# Designing a Minibinder Against a Bacterial Sigma Factor: Residue-by-Residue Notes

The target is the bacterial RNA polymerase subunit sigma-24.

Target sequence: MEDLSSLSDNDLIIEARNGNDPAFTTLVYRHDRNVLSMIAHYCKSSDDAKDIYQEVFLRVYKGLKRFEFRSEFKTWLFRITTNVCLTHQASYRRYQKVSISPDEEGMNPKVEIRSPEEHEPDKQFINAEMKGDIQSAVDSLAPKQKMAFMLKHMHDYKIKEIAKMMDCSEGTIKKYLFIATEKLRLKLKTI

Starting binder, a 64-residue minibinder: MDKYYKLAKKALKESPNEKAETLALIAAVMFYYWELNGGKFSEEMEKSYKKVIKKLEKELKKEQ

Predicted complex (target, then binder):
Amino acid sequence: MEDLSSLSDNDLIIEARNGNDPAFTTLVYRHDRNVLSMIAHYCKSSDDAKDIYQEVFLRVYKGLKRFEFRSEFKTWLFRITTNVCLTHQASYRRYQKVSISPDEEGMNPKVEIRSPEEHEPDKQFINAEMKGDIQSAVDSLAPKQKMAFMLKHMHDYKIKEIAKMMDCSEGTIKKYLFIATEKLRLKLKTI
Amino acid sequence: MDKYYKLAKKALKESPNEKAETLALIAAVMFYYWELNGGKFSEEMEKSYKKVIKKLEKELKKEQ
């Protein structure tokens, strides 16, 4: 019998379905950094990120028996991750009054938490100006605009796939991508 | 990484076409997340970053 870490995702899923809990754990550890990376694009709060992470893998655990092998496991995992992220953002937005469907405004007022360490000069010498400007531009994106941009350009999904992940039309995804790109262009070119 | 950051910054200011400008925007955002994560990409992000940079270099080489 091969070591669990040498098994494919599909083989790990089969083993986990048969009650091999170490196979599920192996599957989780193989993918958890990618999930954490996606979550980090969305929320600044470590408490919210932990909640989202736990919810994602709870849904994976409950849904694994219904995974049909018609897509790669990672694609299915990212669909769950985007859904949890966007649902969590809607709850956060309800608690904190922010623009809901901004064409130009989508900033969460609480994302500008400054720390004394960010003002230390030795950390800012080479790319501090660009880092600050990129951060401001990314923070100006509405949650759905940011998610569409990240899925398209960071993870290289097709527009049809993104539309399914975000439960939107392809036309809506194209609009989000256009607005996100224009906001980034405007913010970054004024430097 | 520093050389690719400078490439993206230059392309943002002096992009020869809209495709190169868009690729430069993407690279700048990816570089920001690279720094935010302590100078590390996941394997998936590293592949995507290299792909974006190769496309950007190709577009810049197509100068008018």

All structures and all effects on binding described here were computed from models of the interface; none was measured in an experiment.

## 1. M30D

The starting design served as the first baseline. The substitution was in the binder's helix 2, where M30 packed against the target's M154. Aspartate replaced this long, greasy side chain with a short, charged one.

Computed binding went down, so M30 stayed. D30 still lay against the target's M154, but a carboxylate gains little from a methionine neighbor, which probably explains the loss.

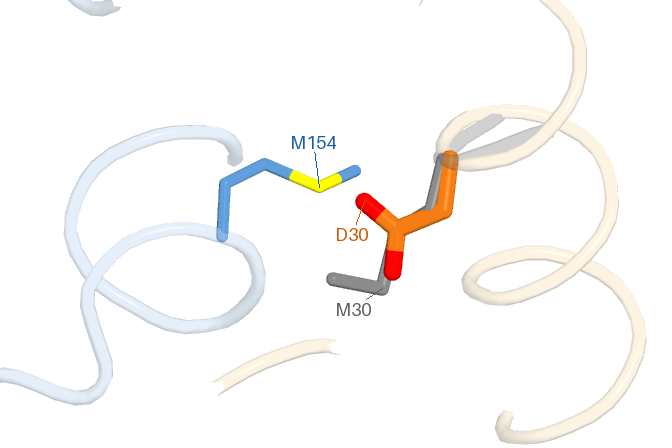
Close-up of M30D, with the old side chain in gray, the new one in orange and the target's M154 in blue. The close-ups each come from a single predicted structure, whose polar contacts are dashed; some don't hold up in repeat predictions, and the text doesn't count them.

## 2. M45E

Position 45 is in the binder's helix 3. In the baseline, M45 packed on the target's M154, a contact between two greasy side chains. Glutamate is of similar length but carries a negative charge.

Predicted binding was stronger, and M45E became part of the baseline. E45 kept its contact with the target's M154 and added hydrogen bonds to the target's S37 and H41. Those two polar residues probably suit a carboxylate better than a thioether, which cannot pair with them as well. The gain came despite lost contacts elsewhere, including one between the binder's V29 and the target's M154.

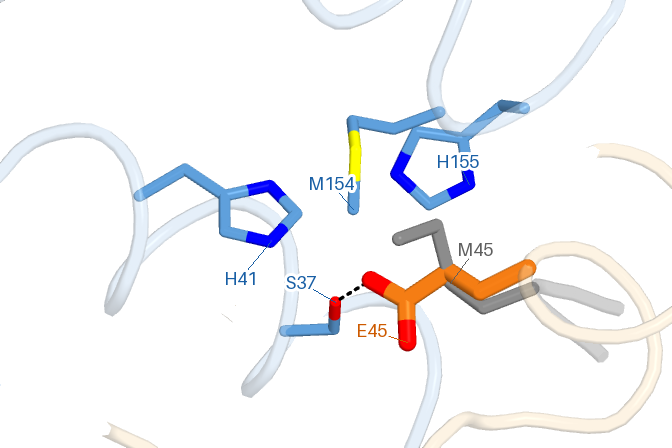
Close-up of M45E, with the target's S37, H41, M154 and H155.

## 3. F31A/E45M

Two substitutions were made together. F31, in helix 2 of the binder, packed on the target's F125 and I126, and alanine cut that ring back to a methyl group. E45, with its hydrogen bonds to the target's S37 and H41, became methionine again.

The variant was less likely to bind, by the model, and the baseline did not change. A31 made only slight contact with the target's I126, while M45 packed on the target's H41 and M154 without the hydrogen bonds. A smaller apolar surface at 31 may have contributed, but the pair cannot be separated here.

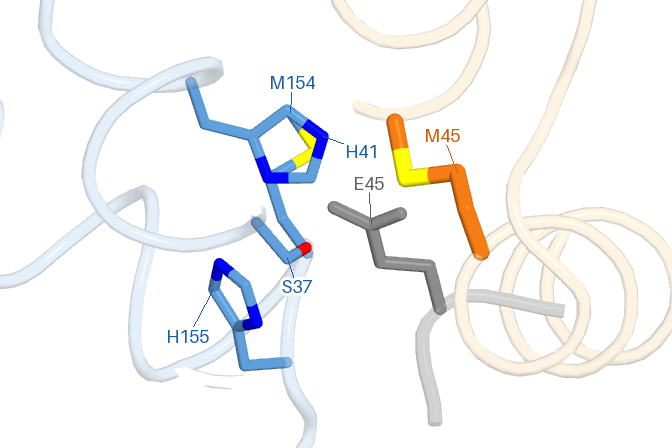
Close-up of E45M, with the target's S37, H41, M154 and H155.

## 4. P16D

P16 sits in the loop between the binder's helices 1 and 2 and had no steady contact with the target. The substitution exchanged a rigid, uncharged residue for an acidic one.

Computed binding was about the same, and P16 was kept. D16 found no lasting partner on the target either, which fits the flat result. A contact between the binder's E44 and the target's K74 disappeared, with no clear effect on the prediction.

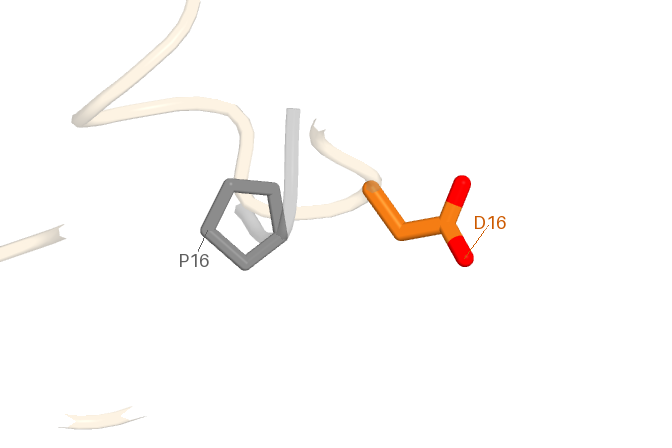
Close-up of P16D, where no target residue is close enough to be drawn.

## 5. E35Q/E45G

E35, near the end of the binder's helix 2, lay at the edge of a target patch made of Q124, F125, I126 and K131, touching it only lightly. Glutamine removed its charge. At the same time E45, bonded to the target's S37 and H41, became glycine, which has no side chain.

This pair was predicted to diminish binding, and neither change was carried forward. Q35 packed on the target's K131, but G45 kept only a faint contact with the target's M154. The likeliest reason is that glycine had nothing to offer the polar S37 and H41, though the pairing leaves some doubt.

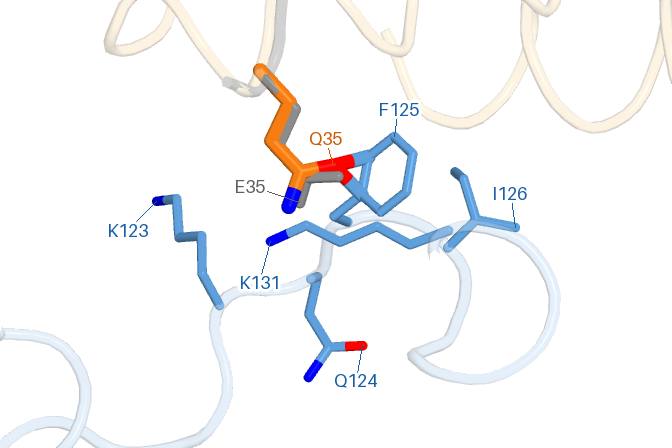
Close-up of E35Q, with the target's K123, Q124, F125, I126 and K131.

## 6. Y5I

In helix 1 of the binder, Y5 packed its ring on the target's I126 and M130. Isoleucine is also apolar, but smaller, and has neither ring nor hydroxyl.

The model saw little difference in binding, and Y5 remained in the baseline. I5 had no steady contact with the target, so a loss might have been expected. The contacts do not explain why the prediction held level.

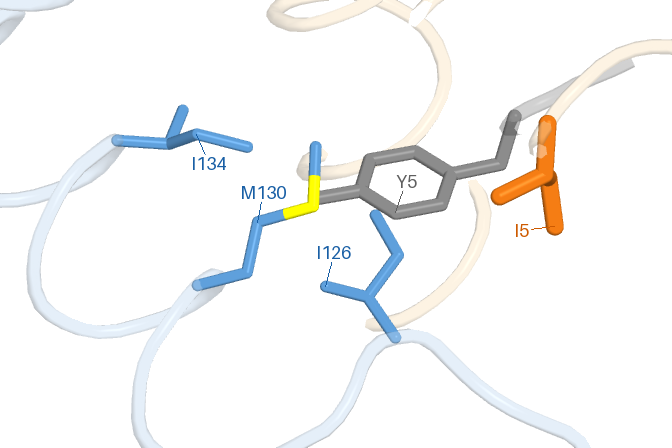
Close-up of Y5I, with the target's I126, M130 and I134.

## 7. E18D

E18, at the start of the binder's helix 2, stood near the target's E182, a neighbor of the same charge. Aspartate kept the negative charge on a side chain one carbon shorter.

Predicted binding barely moved, and the baseline kept E18. D18 now grazed the target's R185 instead of sitting close to E182. With the charge unchanged and the contacts weak on both sides of the swap, a small effect is unsurprising.

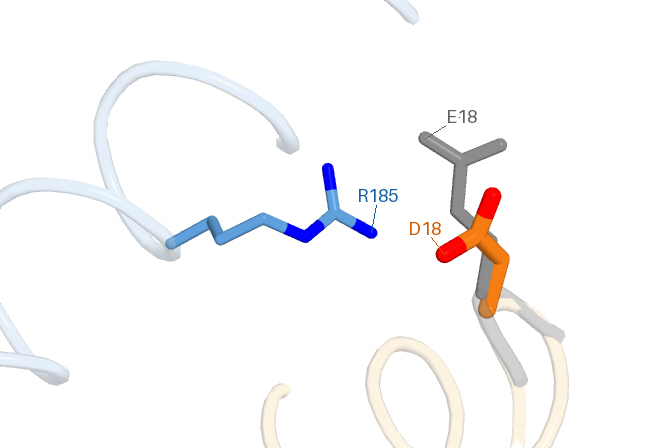
Close-up of E18D, with the target's R185.

## 8. L12I/E21Q/E35Q

Three substitutions came together. L12, in the binder's helix 1, had no steady partner in this baseline model, and isoleucine changed its shape but not its greasy character. E21, in helix 2, packed on the target's R185 and formed a salt bridge with it. E35 lay lightly against the target patch around F125 and K131. Glutamine neutralized both acids.

Taken as a set, they left computed binding about where it was, and none was adopted. I12 packed on the target's L188, Q21 held R185 through a hydrogen bond, and Q35 merely brushed K123. An uncharged amide can still bond to arginine, which may be why losing the salt bridge was tolerated.

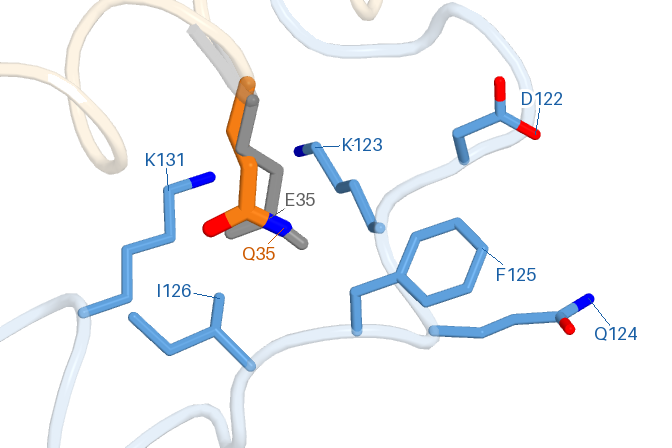
Close-up of E35Q, with the target's D122, K123, Q124, F125, I126 and K131.

## 9. I26M/E35R/L36A

All three positions are in the binder's helix 2. I26 packed on the target's F149 and H153, E35 lightly touched the patch that includes K131, and L36 was close to the target's S115 and K131. The substitutions brought in a more flexible apolar chain, a reversed charge and a much smaller side chain.

Predicted binding was far weaker, and the baseline stood. The model could not place this variant reliably on the target, so its new contacts cannot be read. Putting R35 near the target's K131 sets two positive charges close together, a plausible contributor, but any of the three changes could be to blame.

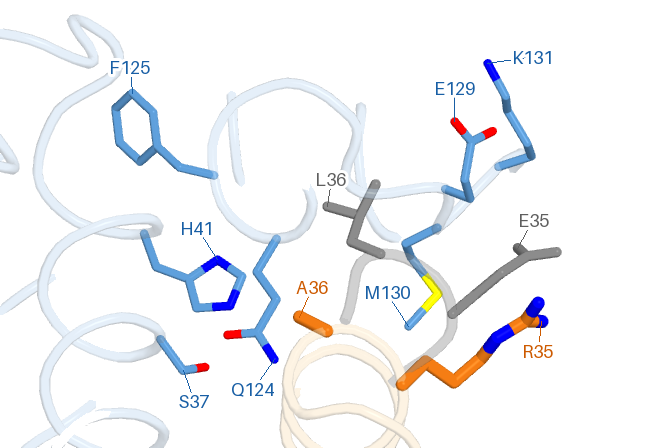
Close-up of E35R and L36A, with the target's S37, H41, Q124, F125, E129, M130 and K131.

## 10. Y5F/E21Q/V29I

Here Y5, packed on the target's I126 and M130, lost its hydroxyl but kept its ring. E21, in its salt bridge with the target's R185, became the neutral glutamine. V29, in the middle of the binder's helix 2 and packed on the target's V138, F149 and L184, gained one carbon as isoleucine.

The combination was more likely to bind, by the model, and all three substitutions joined the baseline. F5 packed on the target's F125 as well as I126 and M130. I29 touched F149, L184 and L188, while Q21 had only light contact with R185 and K189. Extra apolar surface at 5 and 29 against a greasy part of the target is a reasonable explanation, though no single change can take the credit.

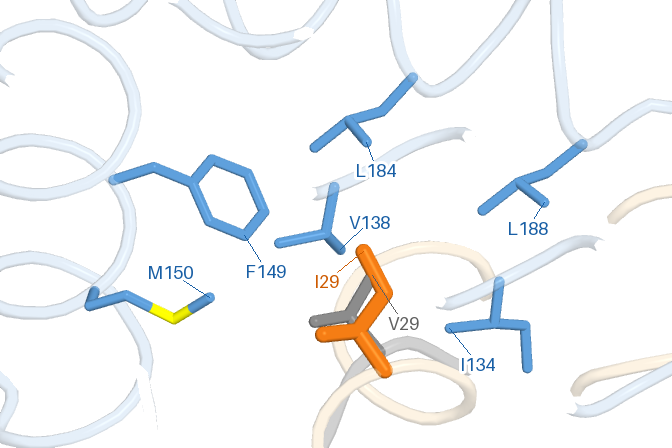
Close-up of V29I, with the target's I134, V138, F149, M150, L184 and L188.

## 11. L12S/F31H/K40L

L12 now packed on the target's I191, and F31 lay lightly against the target's I126. K40, in the loop before the binder's helix 3, had no steady contact. Serine and histidine made the first two positions more polar, while leucine made the third greasy.

A large drop in computed binding followed, and the baseline was left as it was. None of the three new side chains held a steady contact with the target, and the binder's F5 and W34 both lost their packing on the target's F125. Polar groups at 12 and 31 probably suit these apolar neighbors poorly, but the trial does not show which change did the damage.

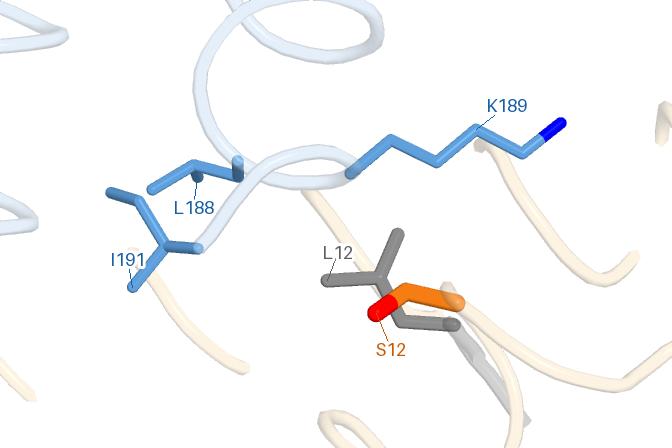
Close-up of L12S, with the target's L188, K189 and I191.

## 12. Y32F

Y32, in the binder's helix 2, packed on the target's K131, I134 and Q135. Phenylalanine kept the ring and dropped the hydroxyl.

Predicted binding was essentially unchanged, and Y32 stayed in place. F32 packed on the same three target residues. The ring probably does most of the work here, since removing the hydroxyl cost little.

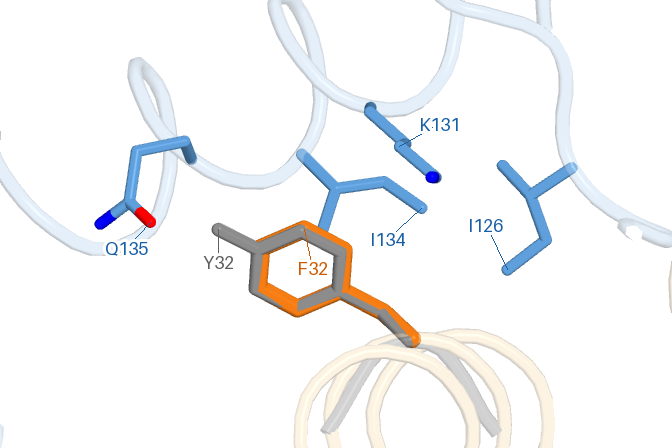
Close-up of Y32F, with the target's I126, K131, I134 and Q135.

## 13. E45Y

E45 was hydrogen-bonded to the target's S37 and packed on its M154 in this baseline. Tyrosine is bulkier and normally uncharged, yet it can still form a hydrogen bond through its hydroxyl.

The substitution was predicted to weaken binding, and E45 was retained. Y45 bonded to and packed on the target's H41 but gave up S37 and M154. Nearby, the hydrogen bond from the binder's S48 to the backbone of the target's H153 was lost as well. A hydroxyl is apparently no full replacement for a compact, charged carboxylate at this spot.

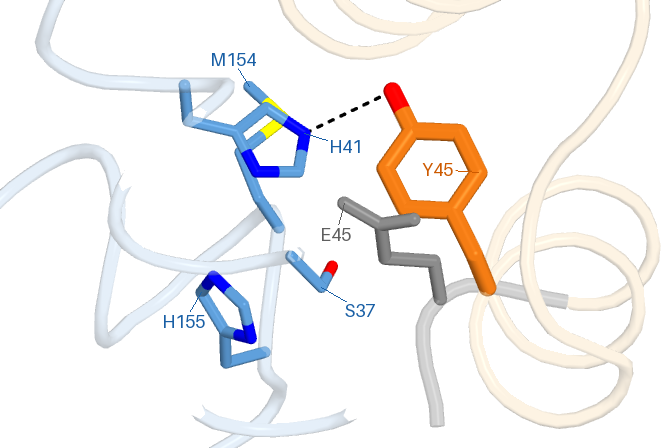
Close-up of E45Y, with the target's S37, H41, M154 and H155.

## 14. L36M/S48E

L36, in the binder's helix 2, had no steady target contact, and methionine is a similarly greasy replacement. S48, in helix 3, used its side chain to hydrogen-bond to the backbone of the target's H153, and glutamate made it longer and negative.

By the model, this pair was less likely to bind, and the baseline went on unaltered. M36 still touched nothing steadily, while E48 packed beside the target's D156. Two negative charges side by side should repel, which points to S48E as the likelier problem without proving it.

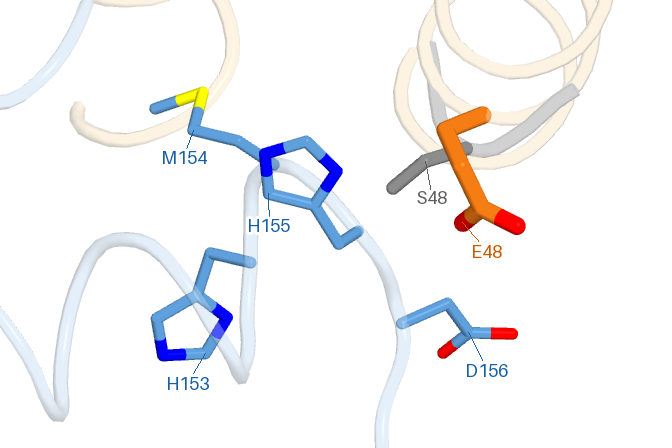
Close-up of S48E, with the target's H153, M154, H155 and D156.

## 15. F5Y/Y32W/E45M

F5 packed on the target's F125, I126 and M130. Y32 packed on K131, I134 and Q135, and E45 bonded to S37 and packed on M154, all on the target. The variant put a hydroxyl back at 5, a larger aromatic at 32 and a greasy chain at 45.

Computed binding went down sharply, and none of the three was kept. Y5 retained only its contact with the target's I126, W32 packed on the same residues as before, and M45 touched only M154. The missing carboxylate at 45 may be part of the cause, but the contacts do not fully account for so large a fall.

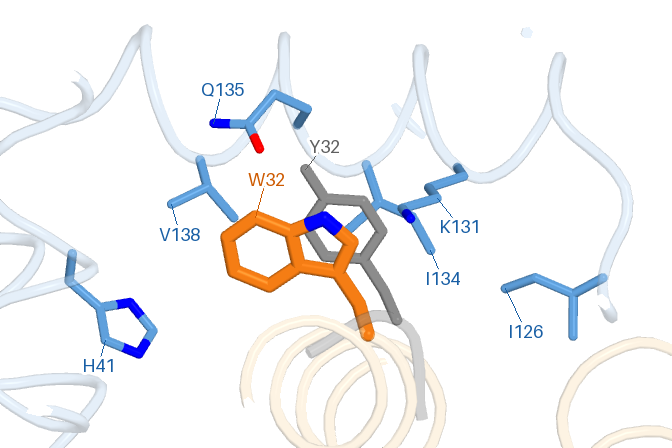
Close-up of Y32W, with the target's H41, I126, K131, I134, Q135 and V138.

## 16. L25A/M30Q

Both substitutions were in the binder's helix 2. L25 packed on the target's L184, R185 and L188, and alanine trimmed it to a methyl group. M30 packed on the target's M154, and glutamine replaced its thioether with an amide.

Predicted binding was stronger, and both substitutions entered the baseline. A25 still packed on the target's L184, and Q30's side chain formed a hydrogen bond to the backbone of the target's H153. The amide's ability to make that bond probably helped. Why the smaller residue at 25 was tolerated is less clear, although the binder's Q21 regained a hydrogen bond to the target's R185.

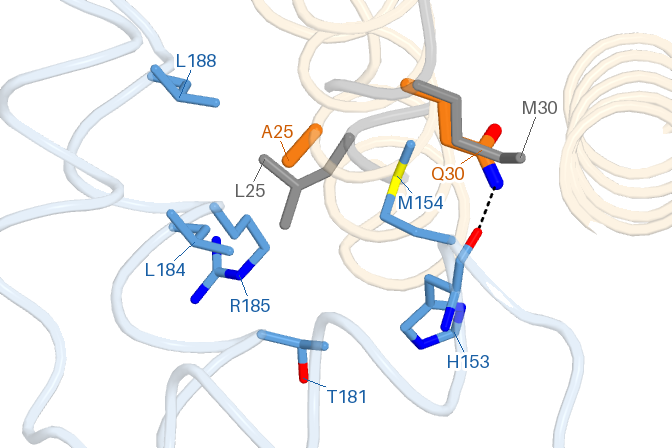
Close-up of L25A and M30Q, with the target's H153, M154, T181, L184, R185 and L188.

## 17. K9T/Q30N/Y33R

K9, in the binder's helix 1, packed on the target's M130 and I191. Q30 bonded to the backbone of the target's H153, and Y33 packed on the target's H41, M150 and M154. Threonine shortened the first, asparagine took one carbon from the second, and arginine replaced an aromatic ring with a charged chain at the third.

The trio was predicted to diminish binding, so the baseline held. T9 lost its steady contacts, and N30 packed on the target's M154 without the backbone bond. R33 bonded to H41 but no longer packed on M150. Shorter reach at 9 and 30 may explain part of the loss, with the share of each change unknown.

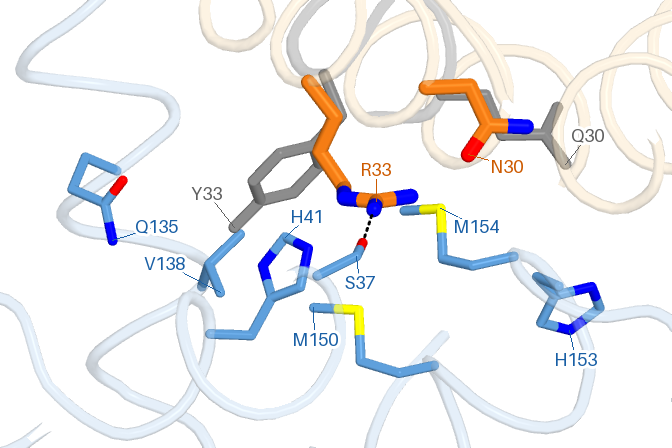
Close-up of Y33R and Q30N, with the target's S37, H41, Q135, V138, M150, H153 and M154.

## 18. F5Y/A25L

F5 packed on the target's I126 and M130, and A25 on the target's L184. Tyrosine added a hydroxyl at 5, and leucine added bulk at 25.

Predicted binding was weaker, and F5 and A25 were both retained. This happened even though Y5 hydrogen-bonded to the backbone of the target's F125 and L25 packed on L184, R185 and L188. More contacts did not mean better predicted binding, and the contacts gained do not explain the result.

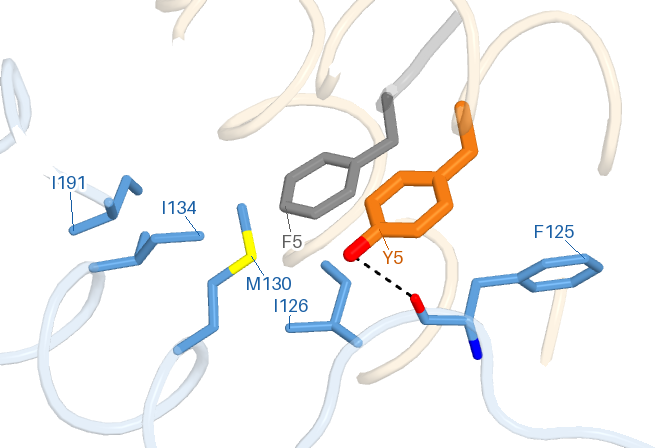
Close-up of F5Y, with the target's F125, I126, M130, I134 and I191.

## The best design and what this target wants

The best design by these predictions was the last baseline, which carries M45E, Y5F/E21Q/V29I and L25A/M30Q. Its computed binding is far stronger than that of the starting design.

Best design: MDKYFKLAKKALKESPNEKAQTLAAIAAIQFYYWELNGGKFSEEEEKSYKKVIKKLEKELKKEQ

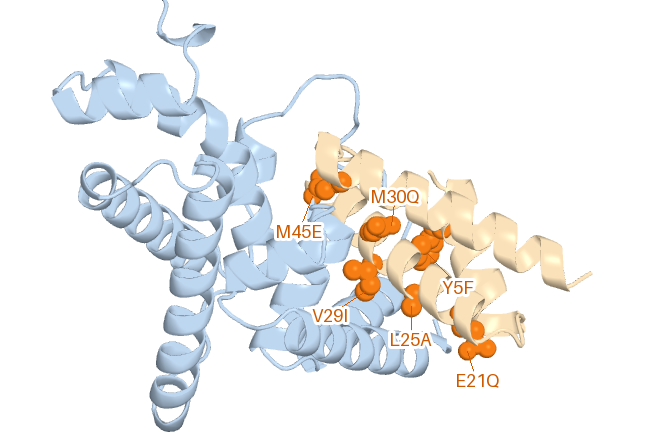
The whole final complex, with the target in pale blue, the binder in pale orange and the side chains that differ from the start as orange spheres.

The predictions favor a binder whose helix 2 presents a mostly apolar face with polar groups at chosen points. Along that face, I26 and I29 pack on the target's F149, and F31 packs on F125 and I126. Both variants that replaced F31 fared worse, always alongside other changes, so keeping a large aromatic there is sensible but not proven. At 32 an aromatic ring is enough, since phenylalanine matched tyrosine; tryptophan appeared only in a poor combination.

The clearest lesson is at position 45, beside the target's S37, H41 and M154. Glutamate improved on methionine by itself, and tyrosine by itself was worse than glutamate. Glycine and a return to methionine also fared worse, though in combinations. An acidic side chain is the favored choice.

Position 30 seems to want a side chain that can reach the backbone of the target's H153. Glutamine did so in an improved pair, aspartate alone was worse than methionine, and asparagine lost the bond in a weaker trio. S48 makes a similar bond, and an acid there risks repulsion from the target's D156. K51, by contrast, forms a salt bridge with D156 and is worth keeping.

At position 5, phenylalanine came with a gain and tyrosine with losses, but always in company, and isoleucine matched tyrosine. Preferring phenylalanine is therefore a mild recommendation. Alanine at 25 has similar support: it arrived with a gain, and leucine's return came with a loss. Near the target's R185, glutamine at 21 was acceptable, so a full salt bridge does not seem essential there.

Three things are best avoided: a positive charge at 35, close to the target's K131; polar replacements at 12 and 31; and the assumption that more contacts bring a better prediction. The first two rest on combined changes and remain tentative.